Nanobody mutations against a Microbacterium AbrB/MazE/SpoVT family protein

The target is an AbrB/MazE/SpoVT family DNA-binding domain-containing protein from Microbacterium: MSGLLVHGPRMIGARRQLSIPRRVLVSAGIEVPGRVRFEVAEGVVCVRRAEEGEEGAQMVSKVGQLVTPPWVMQTLGVGVGGAIYARPRADAVVEVLAGSRLQFELEGAA

The starting nanobody, numbered sequentially along the chain, is: QVQLQESGGGLVQPGGSLRLSCAASGTISNFDDAGWYRQAPGKERELVASILDGYGPLYAESVEGRFTISRDNVKNTLYLQMNSLKPEDTAMYYCRDFDTDSWGQGTQVTVSS

Here is the predicted structure of the unmutated complex.
Amino acid sequence: MSGLLVHGPRMIGARRQLSIPRRVLVSAGIEVPGRVRFEVAEGVVCVRRAEEGEEGAQMVSKVGQLVTPPWVMQTLGVGVGGAIYARPRADAVVEVLAGSRLQFELEGAA
Amino acid sequence: QVQLQESGGGLVQPGGSLRLSCAASGTISNFDDAGWYRQAPGKERELVASILDGYGPLYAESVEGRFTISRDNVKNTLYLQMNSLKPEDTAMYYCRDFDTDSWGQGTQVTVSS
């Protein structure tokens, strides 16, 4: 039985702060506190577990707080106060989606 | 304080099956948010499967389709059904309750002919 449910909405804060619940991060295999980085995989913005010394890596806090790089908001098409959703995946990845992308996926799945 | 104890490990031939159990005792654990991890010699511990209350399970790519995580709220037990076992699945397996951040002591699974 597989459940790929999204978690959210979460709002991007004034200093590009984003909080992904600890339970979502840990369920995907990302320890908190822990090292992560943002990237784009197959057209989707993702947070994934990062290795020590990896460029662009940051620490996600014990409570799941991290800072979105400036390019993330531009890529998602959202600004400060914009809503995003988190979709955990196996193998230490959490996808970060704007509501419009999620709606597009649900409507255009054919 | 929650205490977790795994059982069900052992030696099995490739293609075989095992069911791991994780029993909770102590104050509170319903395994609402929980997972199974494994650690092979010389490797880092990795998540194998997880479950979140109200959501479906997630699996590592290497075990998807072969392993099934489940829980029994009456027995307060977390399970990992492992089918089609491969030598690569050989590891110490641990359960973890995400809410209390408690770990079991582990149970060894060895897949060898």
């Amino acid at each position: 039985m597989s459940g790929l449910l999204v978690h959210g909405p979460r709002m991007i804060g004034a200093r590009r702060q984003l909080s992904i619940p600890r339970r979502v991060l840990v369920s995907a295999g990302i320890e908190v506190p822990g090292r992560v980085r943002f990237e784009v995989a197959e057209g989707v913005v993702c947070v994934r577990r990062a290795e020590e010394g990896e460029e662009g890596a940051q620490m996600v806090s014990k409570v799941g707080q991290l800072v979105t790089p400036p390019w993330v908001m531009q890529t998602l098409g959202v600004g400060v106060g914009g809503a995003i959703y988190a979709r955990p995946r196996a193998d230490a990845v959490v996808e970060v989606l704007a509501g419009s992308r999620l709606q597009f996926e649900l409507e255009g799945a054919a | 304080q929650v205490q977790l104890q795994e059982s069900g490990g052992g030696l099995v031939q490739p293609g075989g099956s095992l069911r791991l159990s994780c029993a909770a005792s102590g104050t509170i654990s319903n395994f609402d948010d929980a997972g199974w991890y494994r650690q092979a010699p010389g490797k880092e511990r990795e998540l194998v499967a997880s479950i979140l209350d109200g959501y479906g399970p997630l699996y590592a790519e290497s075990v998807e389709g072969r392993f099934t995580i489940s829980r029994d709220n009456v027995k307060n037990t977390l399970y990992l059904q492992m089918n089609s076992l491969k030598p690569e699945d050989t590891a110490m397996y641990y359960c973890r309750d995400f809410d209390t951040d408690s770990w079991g002591q582990g149970t060894q699974v060895t897949v060898s002919s």

All structures and effects described here come from computation, and none has been measured in an experiment.

The first candidate puts arginine in place of Asp101 in the nanobody's CDR3, where the aspartate forms a salt bridge with the target's Arg22. Predicted binding is reduced, and the variant has no reliable docked position. The likely reason is that an attractive charge pair becomes two positive side chains facing each other. The starting design remains the current lead.

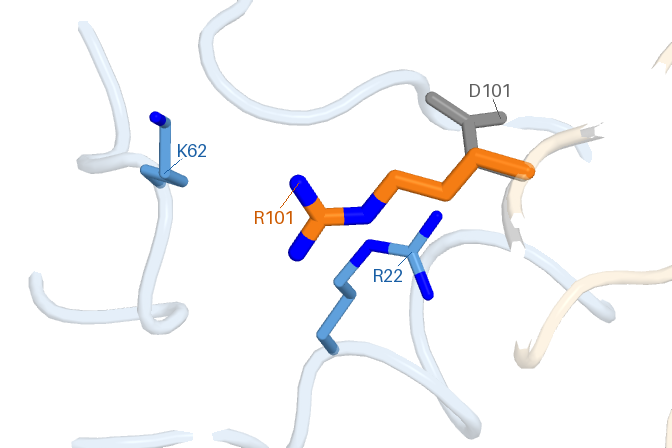
Arginine in place of Asp101 near the target's Arg22 and Lys62, with the old side chain gray, the new one orange and target residues blue. Here and below, any dashes link polar atoms that lie close in one sampled model; the text follows the consensus of the predictions, so the two can differ.

Next come two CDR2 mutations, alanine in place of Ser50 and histidine in place of Tyr59. The serine rests against the target's Ser27 and hydrogen-bonds to its backbone, while the tyrosine only grazes the target's Ala90. The pair is predicted to weaken binding and is dropped. No firm pose emerges. Alanine lacks the hydroxyl for that hydrogen bond, a plausible cost, though the histidine may share the blame.

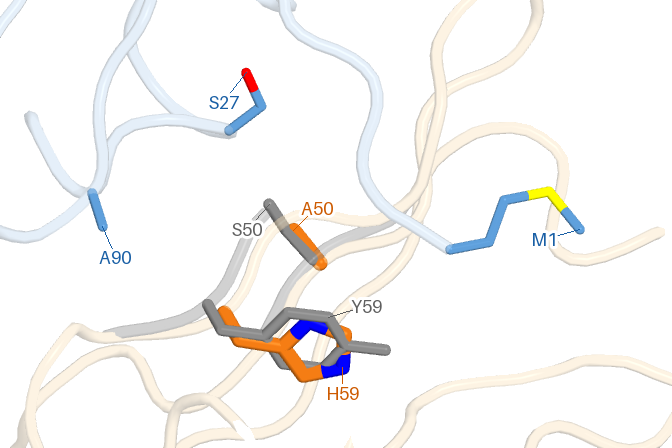
Alanine in place of Ser50 and histidine in place of Tyr59, with the target's Met1, Ser27 and Ala90.

In CDR3, aspartate goes in place of Arg96, which forms a salt bridge with the target's Glu31 but also lies near the like-charged Arg22. The mutation is computed to be unfavorable, leaving the placement uncertain and the lead unchanged. An acid might suit Arg22, but it would repel Glu31, and the existing salt bridge appears to matter more.

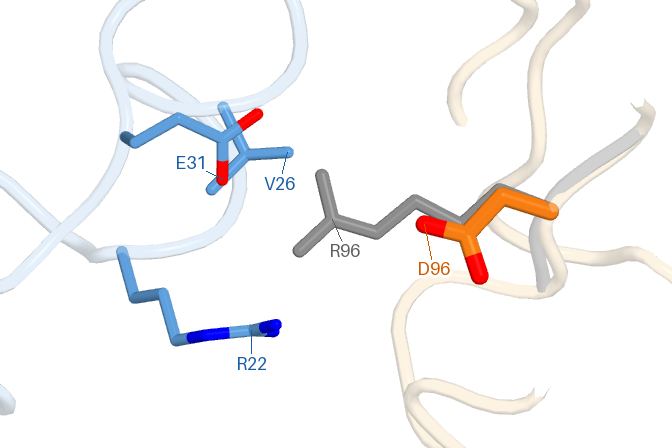
Aspartate in place of Arg96, beside the target's Arg22, Val26 and Glu31.

The following candidate has leucine in place of Gly56 and isoleucine in place of Pro57, CDR2 positions with no steady target contact. The modelled interface deteriorates, and neither mutation is kept. The contacts offer no explanation, and there is no dependable new pose. Glycine and proline often shape turns, so replacing both may disturb the loop.

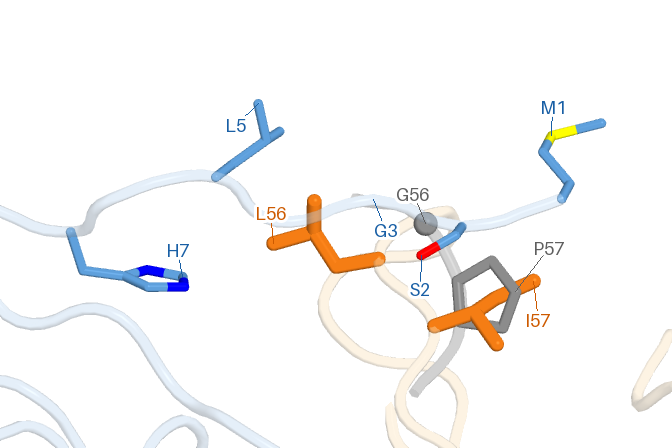
Leucine in place of Gly56 and isoleucine in place of Pro57, near the target's Met1, Ser2, Leu5 and His7.

Another pairing is lysine in place of Asp33 in CDR1 with proline in place of Gly56. The aspartate makes a salt bridge with the target's Arg23, while the glycine holds no lasting contact. Predicted binding is weaker, so the starting design stays. The complex is poorly defined, but a long, positive lysine facing Arg23 is a reasonable suspect. The proline's own effect cannot be separated out.

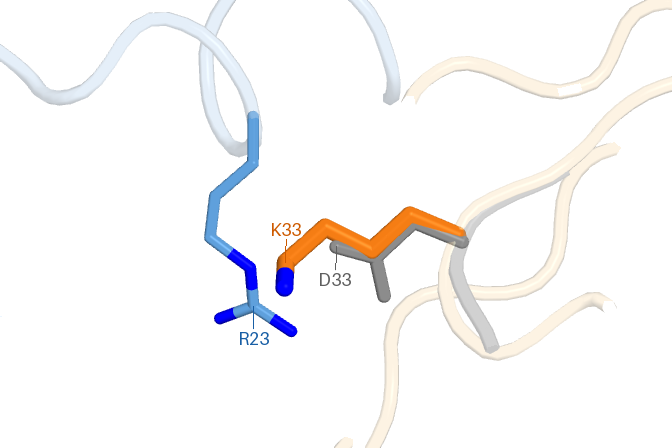
Lysine in place of Asp33, with the target's Arg23.

Back in CDR2, a candidate carries methionine in place of Leu58 and tryptophan in place of Tyr59. The leucine lies against the target's Pro88, and the tyrosine brushes Ala90. Together the mutations reduce predicted binding and are set aside. With no trustworthy pose, I can only suggest that flexible methionine fits Pro88 less snugly, or that the bulky indole is hard to accommodate.

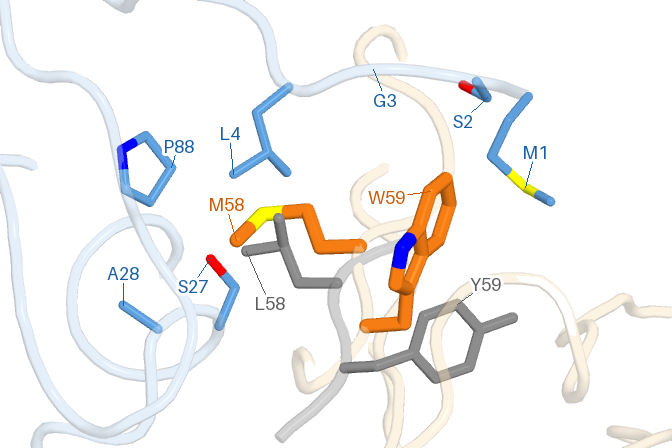
Methionine in place of Leu58 and tryptophan in place of Tyr59, with target residues including Ser27, Ala28 and Pro88.

Then comes serine in place of Leu52, a CDR2 residue that leans on Arg23 and Ser27 of the target's helix. Predicted binding is reduced, the nanobody finds no settled position, and the leucine stays. Serine is probably too small and polar to cover the same surface, including the aliphatic stem of Arg23.

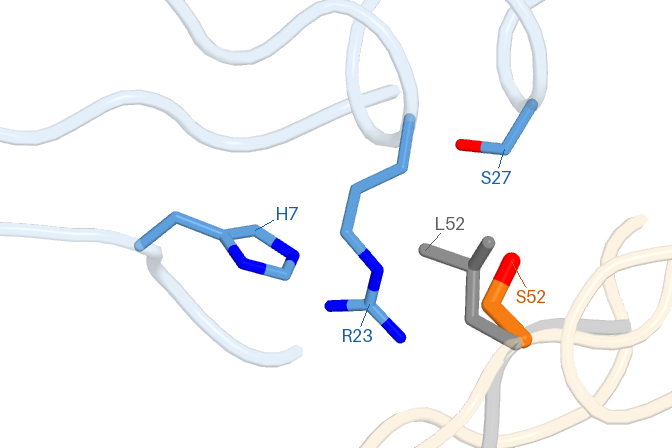
Serine in place of Leu52, near the target's His7, Arg23 and Ser27.

At the same position, the next candidate has arginine in place of Leu52, again replacing the side chain that meets the target's Arg23 and Ser27. This too is computed to be unfavorable, without a convincing pose, and is discarded. Arginine has ample length but brings positive charge toward Arg23. The two results suggest a site that prefers a nonpolar side chain.

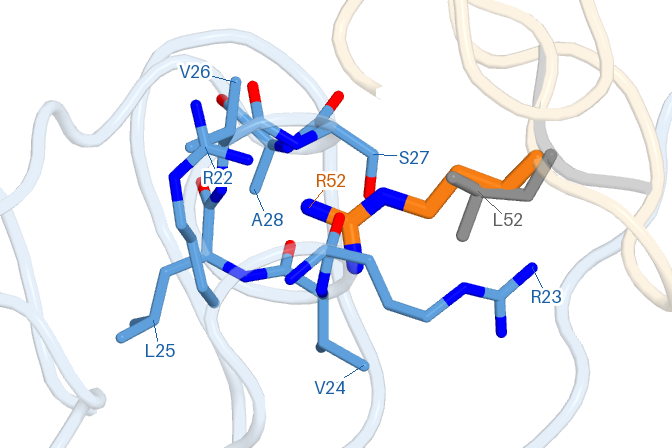
Arginine in place of Leu52, along the target's helix from Arg22 to Ala28.

In CDR3, serine in place of Arg96 is combined with methionine in place of Phe98. The arginine pairs with the target's Glu31, while the phenylalanine covers Val26 and Ser27 and hydrogen-bonds through its backbone to Arg22. The modelled interface deteriorates, and the lead is unchanged. The docking is uncertain. Losing the Glu31 salt bridge would fit the earlier aspartate result, but methionine may also contribute.

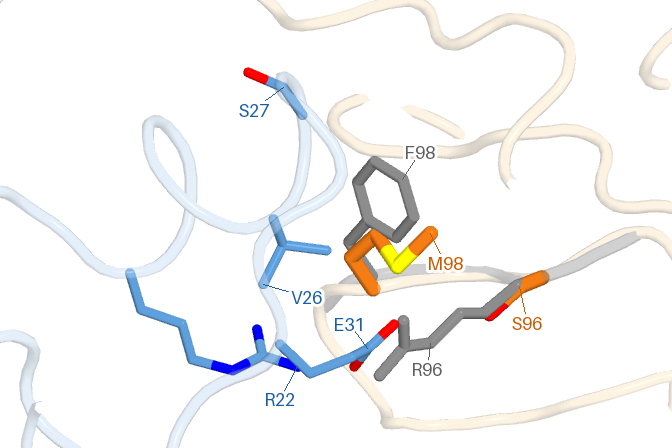
Serine in place of Arg96 and methionine in place of Phe98, with the target's Arg22, Val26, Ser27 and Glu31.

The next candidate has isoleucine in place of Phe98, the residue lying over the target's Val26 and Ser27 with a backbone hydrogen bond to Arg22. Predicted binding is improved, and this becomes the current lead. Isoleucine retains all those contacts, and the nanobody's Asp33 now packs against Arg23 in addition to forming its salt bridge. A smaller, branched hydrophobe may let the nanobody sit closer to the helix. An aromatic ring seems unnecessary here.

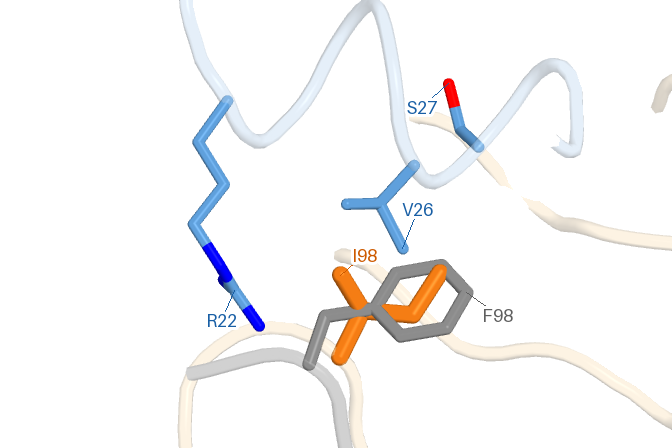
Isoleucine in place of Phe98, against the target's Arg22, Val26 and Ser27.

On this new background, glutamate goes in place of Asp33, which both touches the target's Arg23 and pairs with its charge. Predicted binding is much weaker, no credible pose remains, and the mutation is dropped. The charge is the same, so the extra methylene is the likely problem. There may be little room for a long side chain, which would also fit the lysine result.

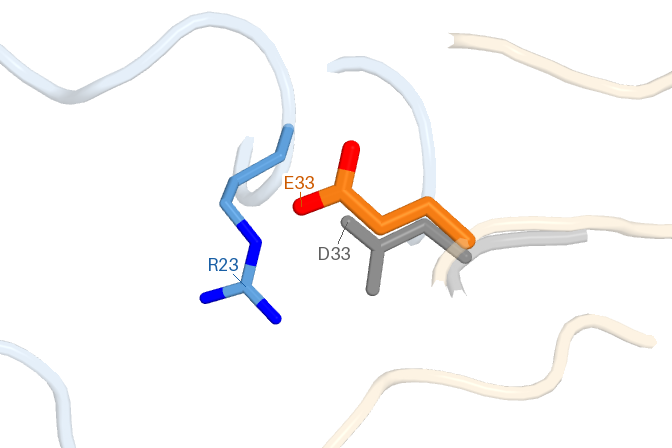
Glutamate in place of Asp33, with the target's Arg23.

A further CDR2 candidate has phenylalanine in place of Tyr55 and valine in place of Tyr59. In the current lead, Tyr55 lies against the target's Leu5 and Val6 and hydrogen-bonds to the Val6 backbone, while Tyr59 just reaches Ala90. The modelled interface improves, and both mutations enter the lead. Phe55 gives up the hydrogen bond and contacts Leu5 and Pro88, Val59 still only skims Ala90, and the nanobody's Leu58 gains contact with Ser27. A plain ring may settle better between nonpolar residues, although either mutation could account for the gain.

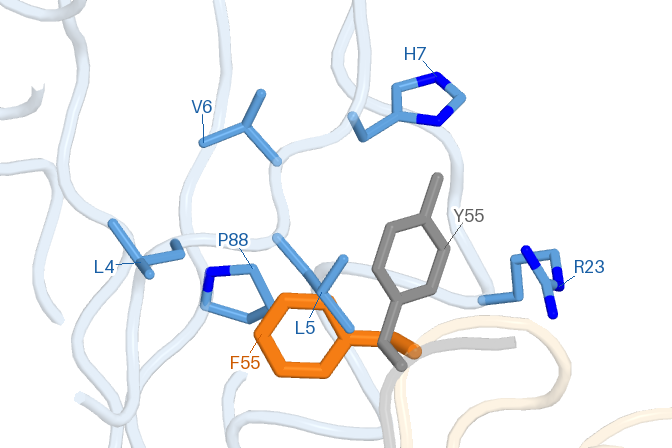
Phenylalanine in place of Tyr55, among the target's Leu5, Val6, His7 and Pro88.

Glutamine in place of Leu58 is then tried with asparagine in place of Asp99 in CDR3. The leucine now spans the target's Ser27 and Pro88, whereas the aspartate only lightly touches Arg22 and Arg23. The combination is predicted to weaken binding greatly and is not kept. The variant cannot be placed with confidence. A polar amide probably suits Pro88 poorly, and neutralizing an acid near two arginines could add to the loss.

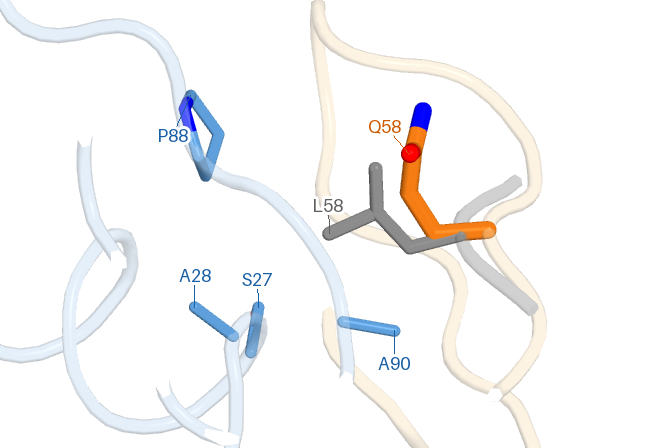
Glutamine in place of Leu58, with the target's Ser27, Ala28, Pro88 and Ala90.

Another candidate brings asparagine in place of Leu52 and glutamine in place of Asp101. In the current lead, the leucine contacts the target's Arg23, Val24 and Ser27, and the aspartate makes only glancing contact with Arg22. Predicted binding is sharply reduced, so the lead stands. No pose is secure. Another polar replacement for Leu52 fits the serine and arginine results, though the lost negative charge at 101 may matter too.

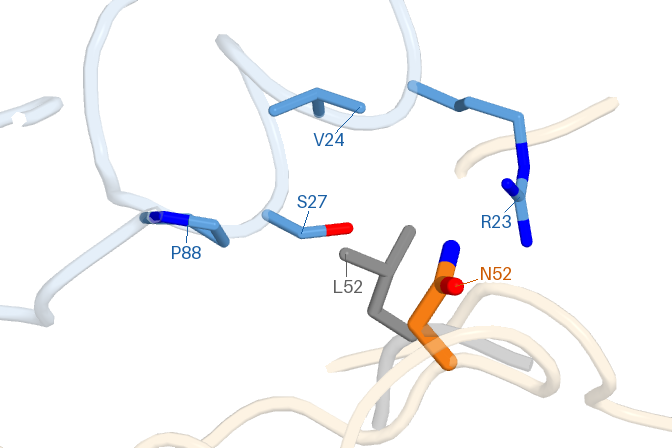
Asparagine in place of Leu52, near the target's Arg23, Val24, Ser27 and Pro88.

Within CDR2, glutamate in place of Asp53 is paired with leucine in place of Val59. The aspartate hydrogen-bonds to the target's Arg23 through its backbone, and the valine hardly reaches Ala90. Predicted binding is essentially unchanged, and the current lead is retained. Both contacts persist, and the nanobody's Phe55 picks up His7. The tolerance makes sense, since a backbone bond depends little on the side chain and position 59 sits at the margin.

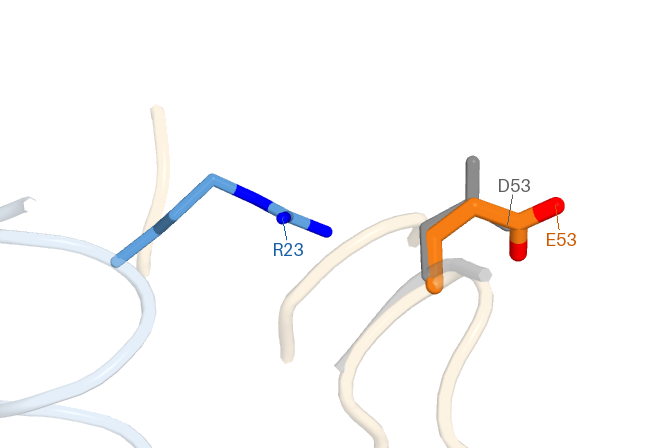
Glutamate in place of Asp53, with the target's Arg23.

The next candidate has valine in place of Asp33 and proline in place of Gly56. The aspartate provides packing and a salt bridge to the target's Arg23, while the glycine has no consistent partner. Predicted binding is stronger, and both mutations are adopted. Val33 still rests against Arg23, and Pro56 reaches the target's Ser2. The nanobody's Phe55 adds His7, and its Leu58 adds Arg89 and Ala90. In exchange, its framework Leu47 loses Ala28, Leu52 loses Ser27, and Asp53 loses its backbone bond to Arg23.

The salt bridge from position 33 is evidently dispensable in this model, where the nanobody's Asp99 pairs with Arg23 instead. Proline may also stiffen CDR2 usefully. Because the same proline accompanied lysine in a candidate with weaker predicted binding, the residue at 33 appears to matter, but neither mutation is tested alone.

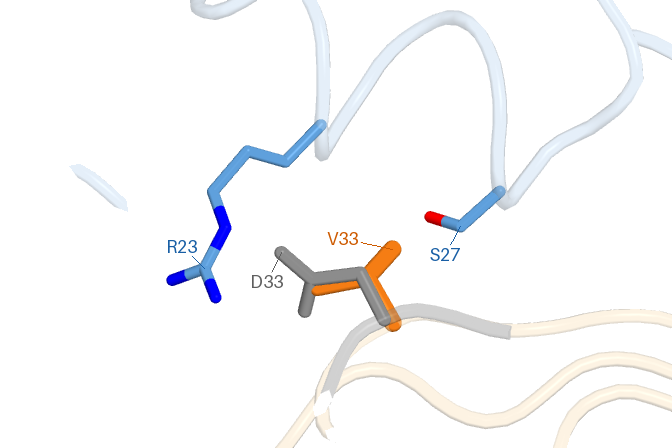
Valine in place of Asp33, with the target's Arg23 and Ser27.

This candidate is the best overall, with a confidently modelled interface and predicted binding much stronger than at the start. It carries Val33, Phe55, Pro56, Val59 and Ile98: QVQLQESGGGLVQPGGSLRLSCAASGTISNFDVAGWYRQAPGKERELVASILDGFPPLVAESVEGRFTISRDNVKNTLYLQMNSLKPEDTAMYYCRDIDTDSWGQGTQVTVSS

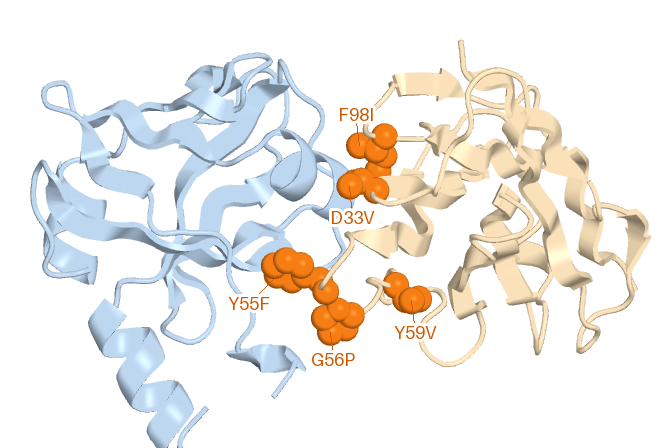
The whole final complex, with the target pale blue, the nanobody pale orange and side chains that differ from the start as orange spheres.

The predictions favor a binder that covers the target's helix around Arg23 to Ser27 with modest-sized nonpolar side chains: valine at 33, leucine at 52 and isoleucine at 98. They also favor nonpolar CDR2 contacts beside it, with Phe55 on the target's Leu5 to His7 and Pro88, Pro56 on Ser2, and Leu58 on Pro88 to Ala90, though support for these comes from paired mutations. Position 59 appears to accept either valine or leucine.

Among polar contacts, the models favor keeping the nanobody's Arg96 opposite Glu31, its Ser50 hydroxyl at the Ser27 backbone, and its acids at 99 and 101 near Arg23 and Arg22. They argue against long charged side chains at 33, polar ones at 52 and probably 58, and new positive charge facing the target's two arginines.